# Fitting a helical minibinder to a cupin domain

The target is a cupin domain-containing protein from Acidobacteriota.

Target sequence: MKRQFVVLSVLTLLCIAAHAQSNSKKADYFSAQDIQKQLADLAPKAQPSGTSGSTLGDYTSHQLKLSVRTASGGAESHAHYDDVFVVTQGQATLLTGGVIDDPKTGDDGETKGISIRNGNSQTISVGDVVNIPAGTPHQLKIVQGTLFSTIVVKVRE

Starting binder, 64 residues: QKLTKEEREFRFDVYFNDWYKRRQAKVAALGGGVELSLKEDDMDPIDRELYQAMRKLLAEAAQQ

This is the structural model for those sequences.
Amino acid sequence: MKRQFVVLSVLTLLCIAAHAQSNSKKADYFSAQDIQKQLADLAPKAQPSGTSGSTLGDYTSHQLKLSVRTASGGAESHAHYDDVFVVTQGQATLLTGGVIDDPKTGDDGETKGISIRNGNSQTISVGDVVNIPAGTPHQLKIVQGTLFSTIVVKVRE
Amino acid sequence: QKLTKEEREFRFDVYFNDWYKRRQAKVAALGGGVELSLKEDDMDPIDRELYQAMRKLLAEAAQQ
């Protein structure tokens, strides 16, 4: 009978759905002590190129990352991500907006370059929070050899 | 032979650091407050070589 077959199929789907819900993610917690320890471990790793980083968590809507710099970096624009910076150590000059010179854009919407013209310049330091909307050129400049570190949230658009 | 994404990013950062240090030193020697040209033909040979290496790495990354 088609009615018995339908009832069995519905019960099977409910069991699958209940099992899927039992696997829901739980909140991740990163203590200030853990963050400071990870930033300290990243600092010597920044020496070879001027930068180092790690991923704290990769989620459906965003990534949580740590970043340490000992040197200035190139120009970037992310077509599909907002960048939120929370400054944890040091200070930098942040250029935002303007035009990236000779940009190269990949299929993933990542644009990279060497310099920005006509950007807005803002000094950012410990405790500051910056939101850089998707598609906005940005570049971090620091005094060579000093430490600059951030928590980075990359929000998918 | 193609570089990995990680190796391209590392090499770009090293070249950028060297190039930027050299240019900041030139700005300081001129007393500050100047903008150096970003046209390759205006760069000295060492700065131009670093700039071209960076552009090559960026072009390769865009094809990945």

The site is a patch of loops and neighbouring strands, including the target's Pro48 and Ser49, Ala71 to Gly74, Asp102 to Ile114, and Lys141 to Gln144. The binder's first helix lies across several of these loops, while its second meets the stretch from Asp102 to Ile114.

All structures and binding effects here are computed predictions, not experimental findings. Each candidate is made by changing the baseline, the best binder so far, and is compared with it.

## 1. Glu9Met/Phe10Glu/Ala59Val

With Glu9Met/Phe10Glu/Ala59Val, the binder is predicted to be far looser than the starting design, which remains the baseline. The model cannot place it reliably. The binder's Phe10 had rested on target Pro48 and Ser49, while Glu9 and Ala59 only grazed target Lys112 and Lys104. Trading a ring for a charge beside proline may be costly, though the changes are not separated.

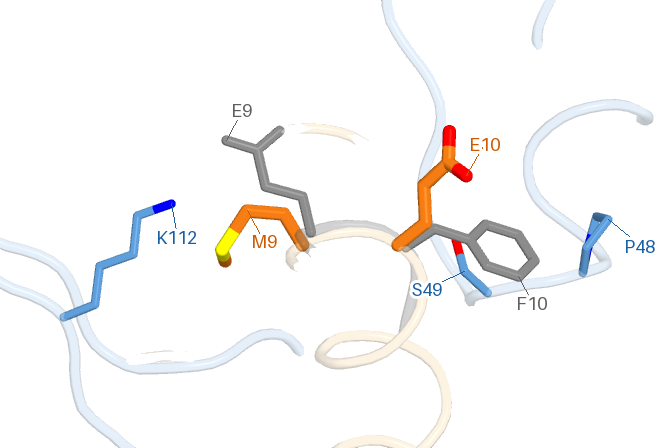
Phe10Glu and Glu9Met laid onto the earlier pose near target Pro48, Ser49 and Lys112, with old side chains gray, new ones orange and target residues blue. In every panel, a dashed line is a polar contact in that particular model; the text counts only contacts that most of the models share.

## 2. Asp13Glu/Lys21Asn

Asp13Glu/Lys21Asn on the binder sends predicted binding up, and this becomes the baseline. Asp13 touched target Ser49; glutamate, one methylene longer, also reaches target Thr51 and forms a salt bridge with target Arg69. Asn21 hydrogen-bonds to target Gln144, which Lys21 merely lay against, although the binder's Asn17 loses its own bond to that residue. The extra reach toward arginine is a plausible benefit, but either change could contribute.

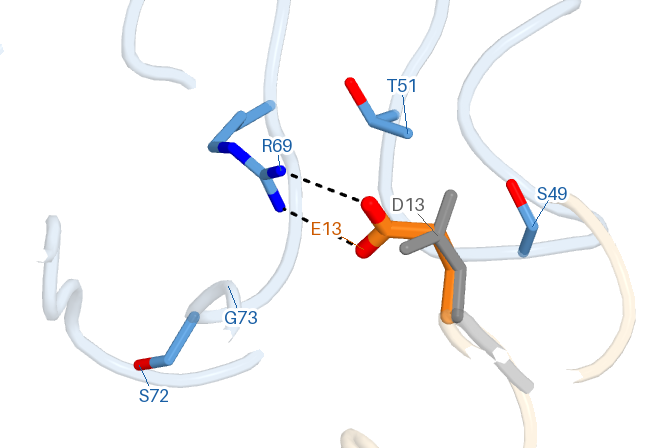
Asp13Glu beside target Ser49, Thr51 and Arg69.

## 3. Phe16Leu/Asn21Ser/Arg55Lys

When it comes to Phe16Leu/Asn21Ser/Arg55Lys, predicted binding gets better, and all three changes carry forward. Phe16 covered target Ser72, Gly73, Gly74 and Ile114, whereas Leu16 touches only Gly73. Ser21 keeps the hydrogen bond to target Gln144. Arg55 sat near the like-charged target Lys104; Lys55 lies against target Asp102.

Elsewhere, the binder's Asn17 gains hydrogen bonds to target Gln144 and its Tyr20 bonds to the backbone of target Ile114, while its Glu9 loses a salt bridge to target Lys112. Smaller side chains may let the first helix settle into better hydrogen-bonding geometry.

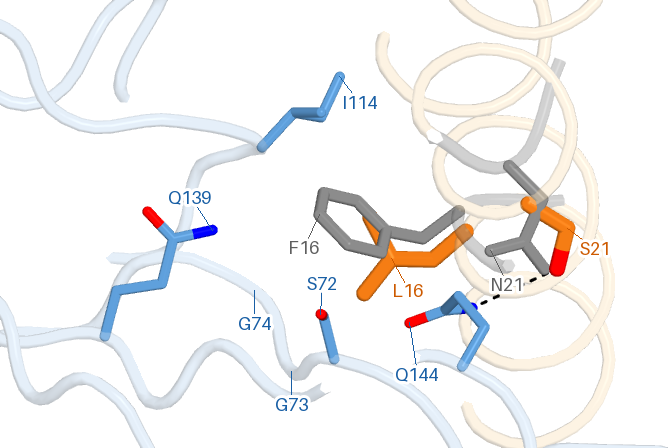
Phe16Leu and Asn21Ser with target Ser72, Gly73, Gly74, Ile114 and Gln144.

## 4. Tyr20Asp/Gln24Glu/Tyr51Lys

Tyr20Asp/Gln24Glu/Tyr51Lys is expected to bind far more loosely, and no dependable complex emerges. In the baseline, Tyr20 contacts target Ser72 and Lys141 and hydrogen-bonds to Gln139 and the Ile114 backbone. Gln24 bonds to the target backbone at Ile142 and Gln144, and Tyr51 bonds to target Asp102 while covering Ile114. The replacements remove both rings and an amide donor, probably dismantling much of this network.

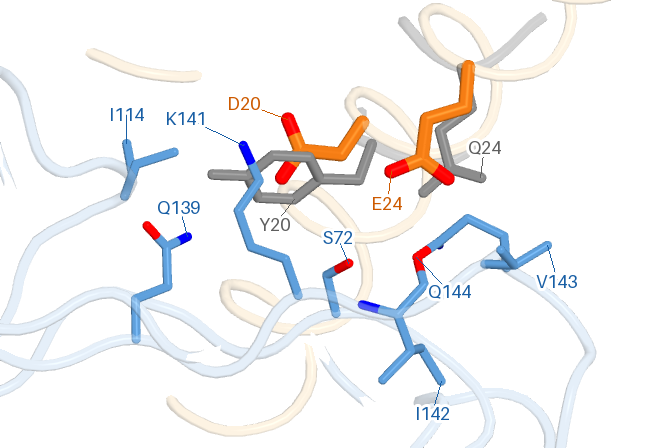
Tyr20Asp and Gln24Glu laid onto the earlier pose near target Ile114, Gln139, Ile142 and Gln144.

## 5. Glu13Val/Val14Ile

Glu13Val/Val14Ile takes predicted binding far down, leaving the binder's position uncertain. Valine cannot replace the salt bridge from Glu13 to target Arg69, and isoleucine adds bulk where Val14 meets target Ser49. The missing charge is the more obvious suspect, though neither change is tested alone.

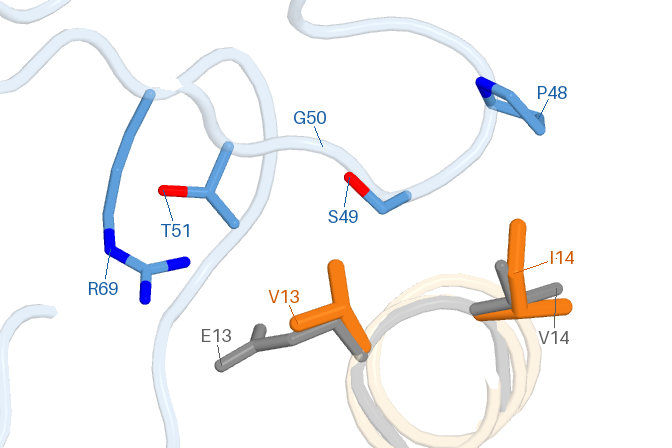
Val14Ile and Glu13Val laid onto the earlier pose near target Ser49, Thr51 and Arg69.

## 6. Leu16Ala/Tyr51Glu

For Leu16Ala/Tyr51Glu, modelled binding gets much worse, without a trustworthy pose. Alanine may be too short to reach target Gly73 as Leu16 does. Glutamate removes the Tyr51 ring from target Ile114 and would put a negative charge beside target Asp102, where the hydroxyl had supplied a hydrogen bond.

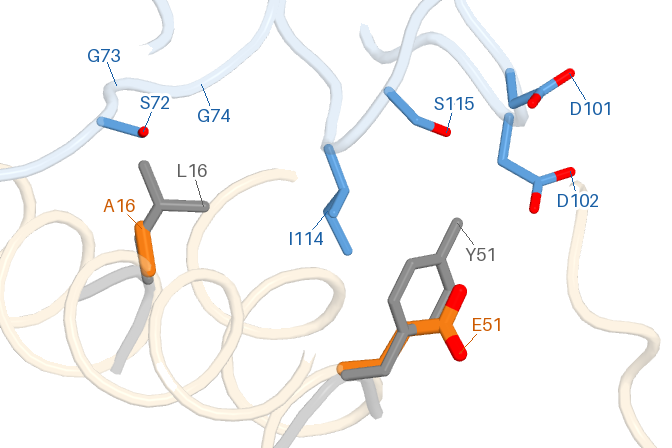
Tyr51Glu and Leu16Ala with target Gly73, Asp102 and Ile114.

## 7. Glu13Gln/Lys55Val

The Glu13Gln/Lys55Val binder is predicted to be much looser, and its placement is unresolved. Glutamine preserves the length of Glu13 but lacks its charge for target Arg69. Valine removes the positive Lys55 from beside target Asp102. Both changes erase a complementary charge, which may explain the drop.

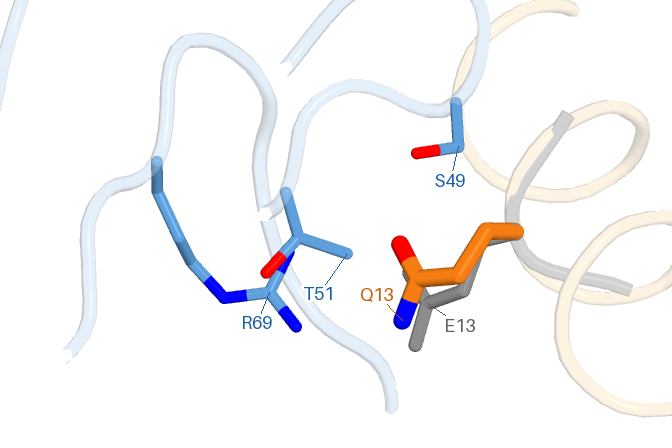
Glu13Gln laid onto the earlier pose near target Ser49, Thr51 and Arg69.

## 8. Tyr20Ile/Tyr51Leu/Leu58Phe

With Tyr20Ile/Tyr51Leu/Leu58Phe, expected binding falls sharply, and the model settles on no convincing arrangement. Isoleucine and leucine cannot make the tyrosines' side-chain hydrogen bonds, including those to target Gln139 and Asp102. Phenylalanine may also crowd target Lys104, Lys112 and Gly113, where Leu58 sits. Hydrophobic character alone appears insufficient across this group.

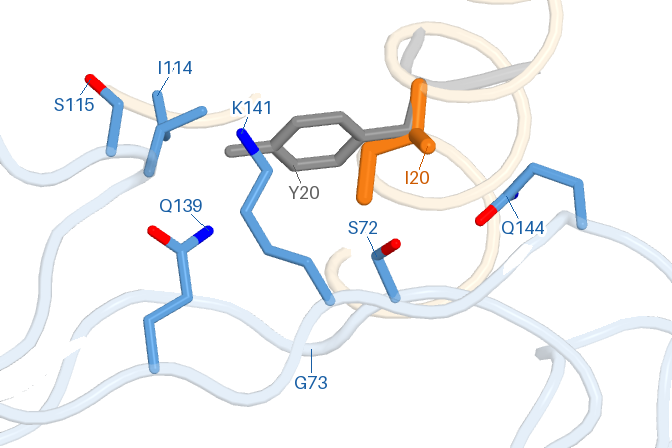
Tyr20Ile laid onto the earlier pose near target Ser72, Ile114, Gln139 and Lys141.

## 9. Leu16Met/Met54Arg

As for Leu16Met/Met54Arg, predicted binding gets far worse, with no reliable docking. Methionine is a fairly mild replacement for Leu16 against target Gly73. Arginine, however, brings a charge to where Met54 meets the nonpolar target Ile114, and burying it could be expensive.

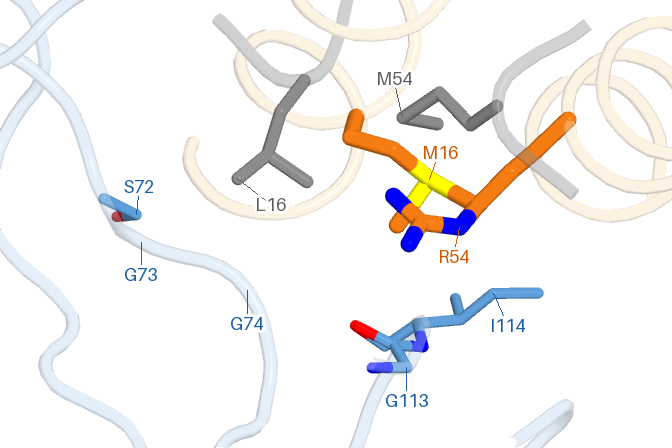
Leu16Met and Met54Arg with target Gly73, Gly113 and Ile114.

## 10. Phe10Trp/Leu16Val

Phe10Trp/Leu16Val is likely to be far looser, according to a model that cannot locate it with confidence. Tryptophan enlarges the ring that meets target Pro48 and Ser49. Valine shortens the side chain facing target Gly73 and is less favorable in a helix than leucine. Either could disturb how the first helix sits.

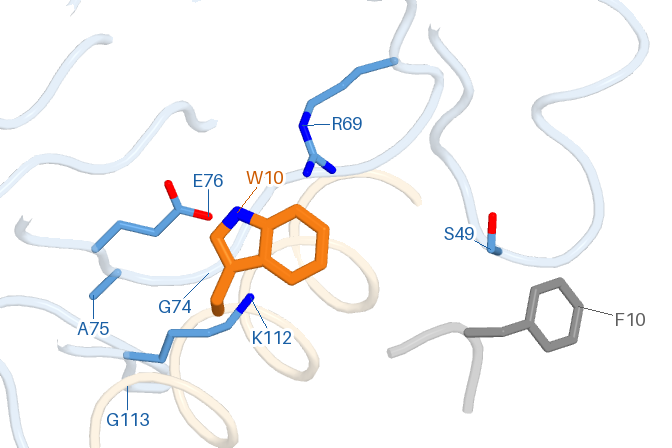
Phe10Trp laid onto the earlier pose, with target Ser49, Arg69, Gly74 and Lys112.

## 11. Phe10Ala/Phe12Leu/Leu58Ala

Phe10Ala/Phe12Leu/Leu58Ala sends computed binding steeply down, and no clear binding mode remains. All three side chains shrink: Phe10 at target Pro48 and Ser49, Phe12 at target Ile114, and Leu58 at target Lys104, Lys112 and Gly113. The combined loss of nonpolar surface is a reasonable explanation.

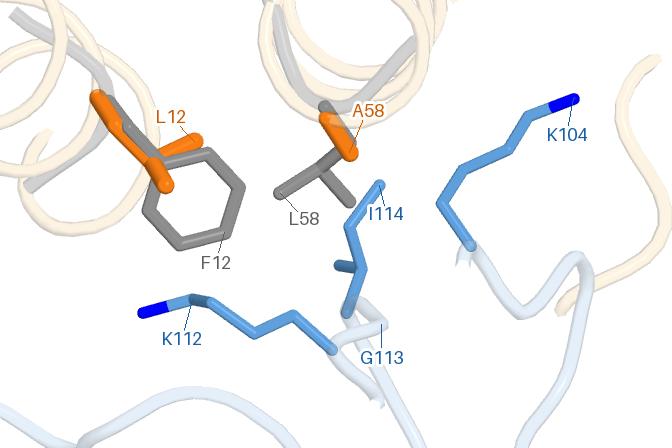
Leu58Ala and Phe12Leu laid onto the earlier pose near target Lys104, Lys112, Gly113 and Ile114.

## 12. Glu40Val/Leu58Ile/Ala62Asn

Turning to Glu40Val/Leu58Ile/Ala62Asn, predicted binding worsens greatly, and the pose is unreliable. Removing the binder's loop residue Glu40 should relieve repulsion with target Asp102. Isoleucine reshapes the Leu58 contact around target Gly113, and asparagine enlarges Ala62, which only brushed target Lys104 to Gly106. The old contacts do not readily explain so large a loss.

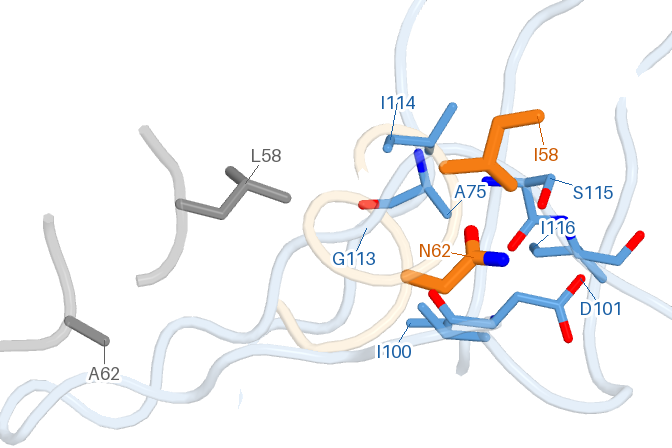
Leu58Ile and Ala62Asn laid onto the earlier pose, with target Asp101, Gly113 and Ile114.

## 13. Val14Ile/Lys55Thr/Leu58Asp

Val14Ile/Lys55Thr/Leu58Asp gives a binder predicted to be far looser, with no credible placement. Isoleucine adds bulk by target Ser49, and threonine removes the positive charge by target Asp102. Aspartate might seem suited to target Lys104 and Lys112, but Leu58 probably exploits their nonpolar stems, which a short carboxylate would cover poorly.

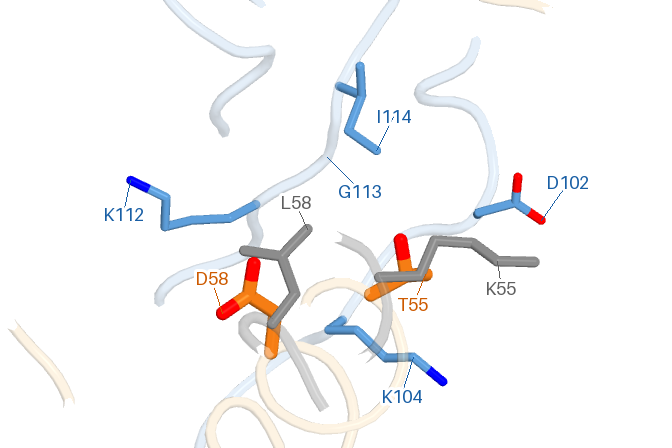
Leu58Asp and Lys55Thr laid onto the earlier pose near target Asp102, Lys104 and Lys112.

## 14. Glu13Asn/Leu16Phe/Ala62Asp

Glu13Asn/Leu16Phe/Ala62Asp puts predicted binding far below the baseline. Asn13 keeps target Ser49 but loses Thr51 and the Arg69 salt bridge. Phe16 again covers target Ser72 to Gly74 and Ile114, and Asp62 moves from alanine's glancing contact to rest on target Lys104.

The binder's Glu9 regains its salt bridge to target Lys112, but Tyr20 loses its hydrogen bonds to target Ile114 and Gln139, and Asn17 its backbone bond to target Gln144. This partly reverses candidate 3, suggesting that the larger ring at position 16 may cost hydrogen bonds nearby.

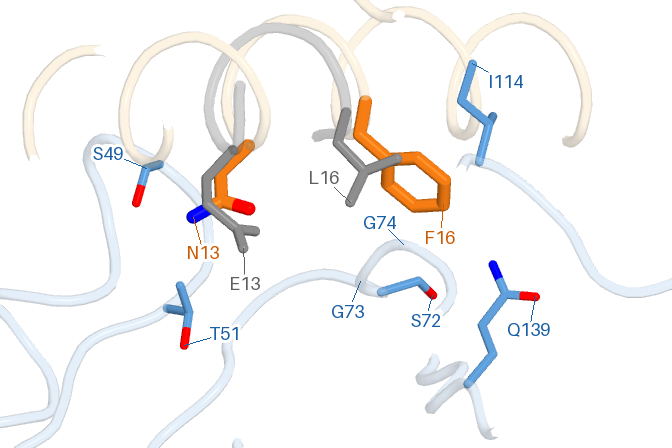
Leu16Phe and Glu13Asn with target Ser49, Thr51, Gly73, Ile114 and Gln139.

## 15. Glu13Gln/Val14Asn

In the case of Glu13Gln/Val14Asn, modelled binding gets much worse, and the complex is poorly defined. Asparagine makes the Val14 contact with target Ser49 polar, while glutamine again removes the charge facing target Arg69. Every candidate so far that neutralizes Glu13 is predicted to suffer, though always alongside other changes.

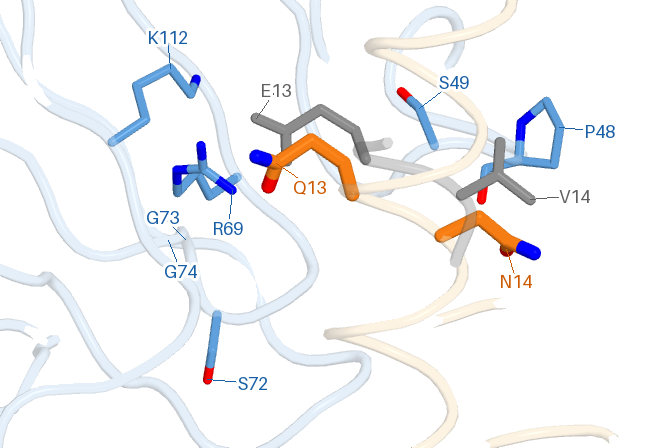
Glu13Gln and Val14Asn laid onto the earlier pose near target Pro48, Ser49 and Arg69.

## 16. Phe10Trp/Leu38Arg/Ala59Ser

The Phe10Trp/Leu38Arg/Ala59Ser binder is expected to be far looser and cannot be positioned reliably. Arginine replaces the loop residue Leu38 against target Ser115, and serine adds polarity where Ala59 meets target Lys104. Tryptophan recurs from candidate 10, so it may be too bulky beside target Pro48 and Ser49, but it is never isolated.

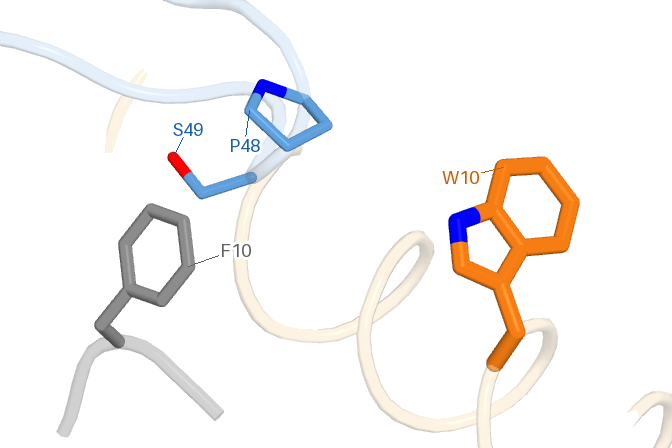
Phe10Trp laid onto the earlier pose beside target Pro48 and Ser49.

## 17. Phe10Leu/Val14Phe

Phe10Leu/Val14Phe leaves predicted binding about flat, so the baseline stays. Leu10 only skims target Ser49, but Phe14, a helical turn along, now covers both Pro48 and Ser49. The binder's Asn17 also gains a hydrogen bond to the target Ser49 backbone. The ring seems able to serve this loop from either position.

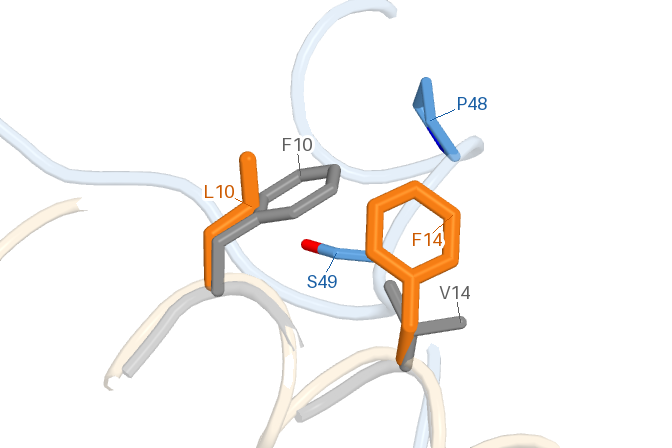
Val14Phe and Phe10Leu beside target Pro48 and Ser49.

## 18. Ser21Asn/Leu36Ala

When it comes to Ser21Asn/Leu36Ala, predicted binding gets far worse. The pose shifts, and Asn21 just grazes target Ala71 instead of bonding to Gln144 as serine did. The binder's Gln24 loses its bond to the target Ile142 backbone, and its Tyr51 no longer rests on target Asp102.

Asn21 was accommodated in candidate 2, so asparagine is not inherently unsuitable. Position 36 has no steady target contact before or after; the leucine might support the binder's own fold, but the contacts cannot settle this.

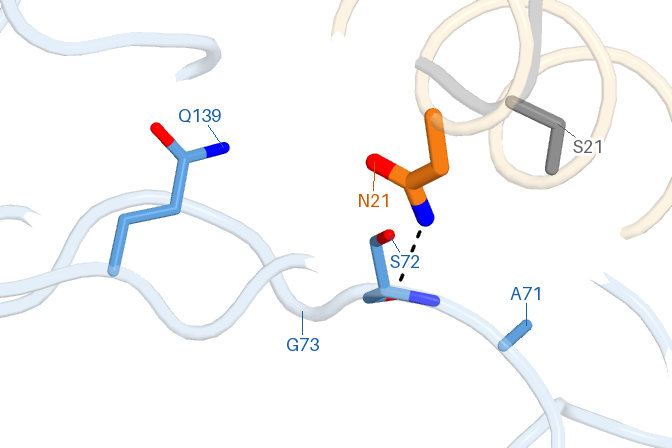
Ser21Asn with the old binder laid onto the new pose, near target Ala71, Ser72, Gly73 and Gln139.

## The resulting design

The best design is candidate 3, carrying Asp13Glu/Phe16Leu/Lys21Ser/Arg55Lys relative to the start. It is predicted to bind far better than the starting binder, with a confidently modelled interface.

Final sequence: QKLTKEEREFRFEVYLNDWYSRRQAKVAALGGGVELSLKEDDMDPIDRELYQAMKKLLAEAAQQ

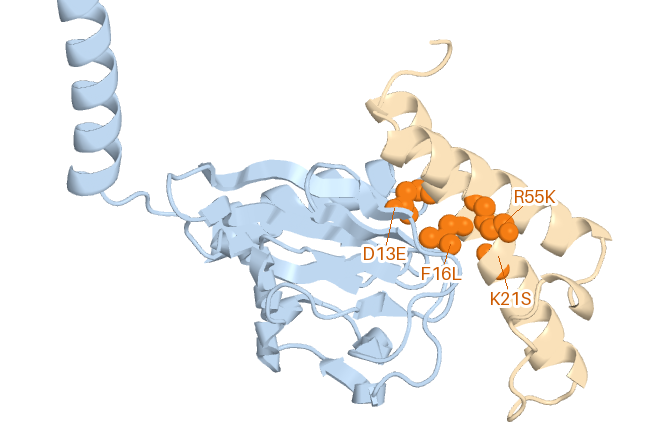
The whole final complex, with the target pale blue, the binder pale orange and side chains that differ from the start as orange spheres.

## What this target wants from a binder

Because changes come in groups, these preferences are inferences. On the first helix, the predictions favor glutamate at 13 to reach target Arg69, a phenylalanine at 10 or 14 over target Pro48 and Ser49, and a medium-sized leucine at 16 against target Gly73. Asn17, Ser21 and Gln24 supply hydrogen bonds around target Gln144, while Tyr20 combines a ring with hydrogen bonds to target Gln139 and the Ile114 backbone.

Target Ile114 is the nonpolar hub, surrounded by the binder's Phe12, Trp19, Tyr51 and Met54. On the second helix, the predictions favor Tyr51 and Lys55 facing target Asp102, and Leu58 against target Lys104, Lys112 and Gly113.

They argue against neutralizing position 13, replacing the tyrosines at 20 and 51, putting charge on the nonpolar contacts, or using tryptophan at 10. They also favor retaining Leu36, since a residue away from the target may still help hold the interface in place.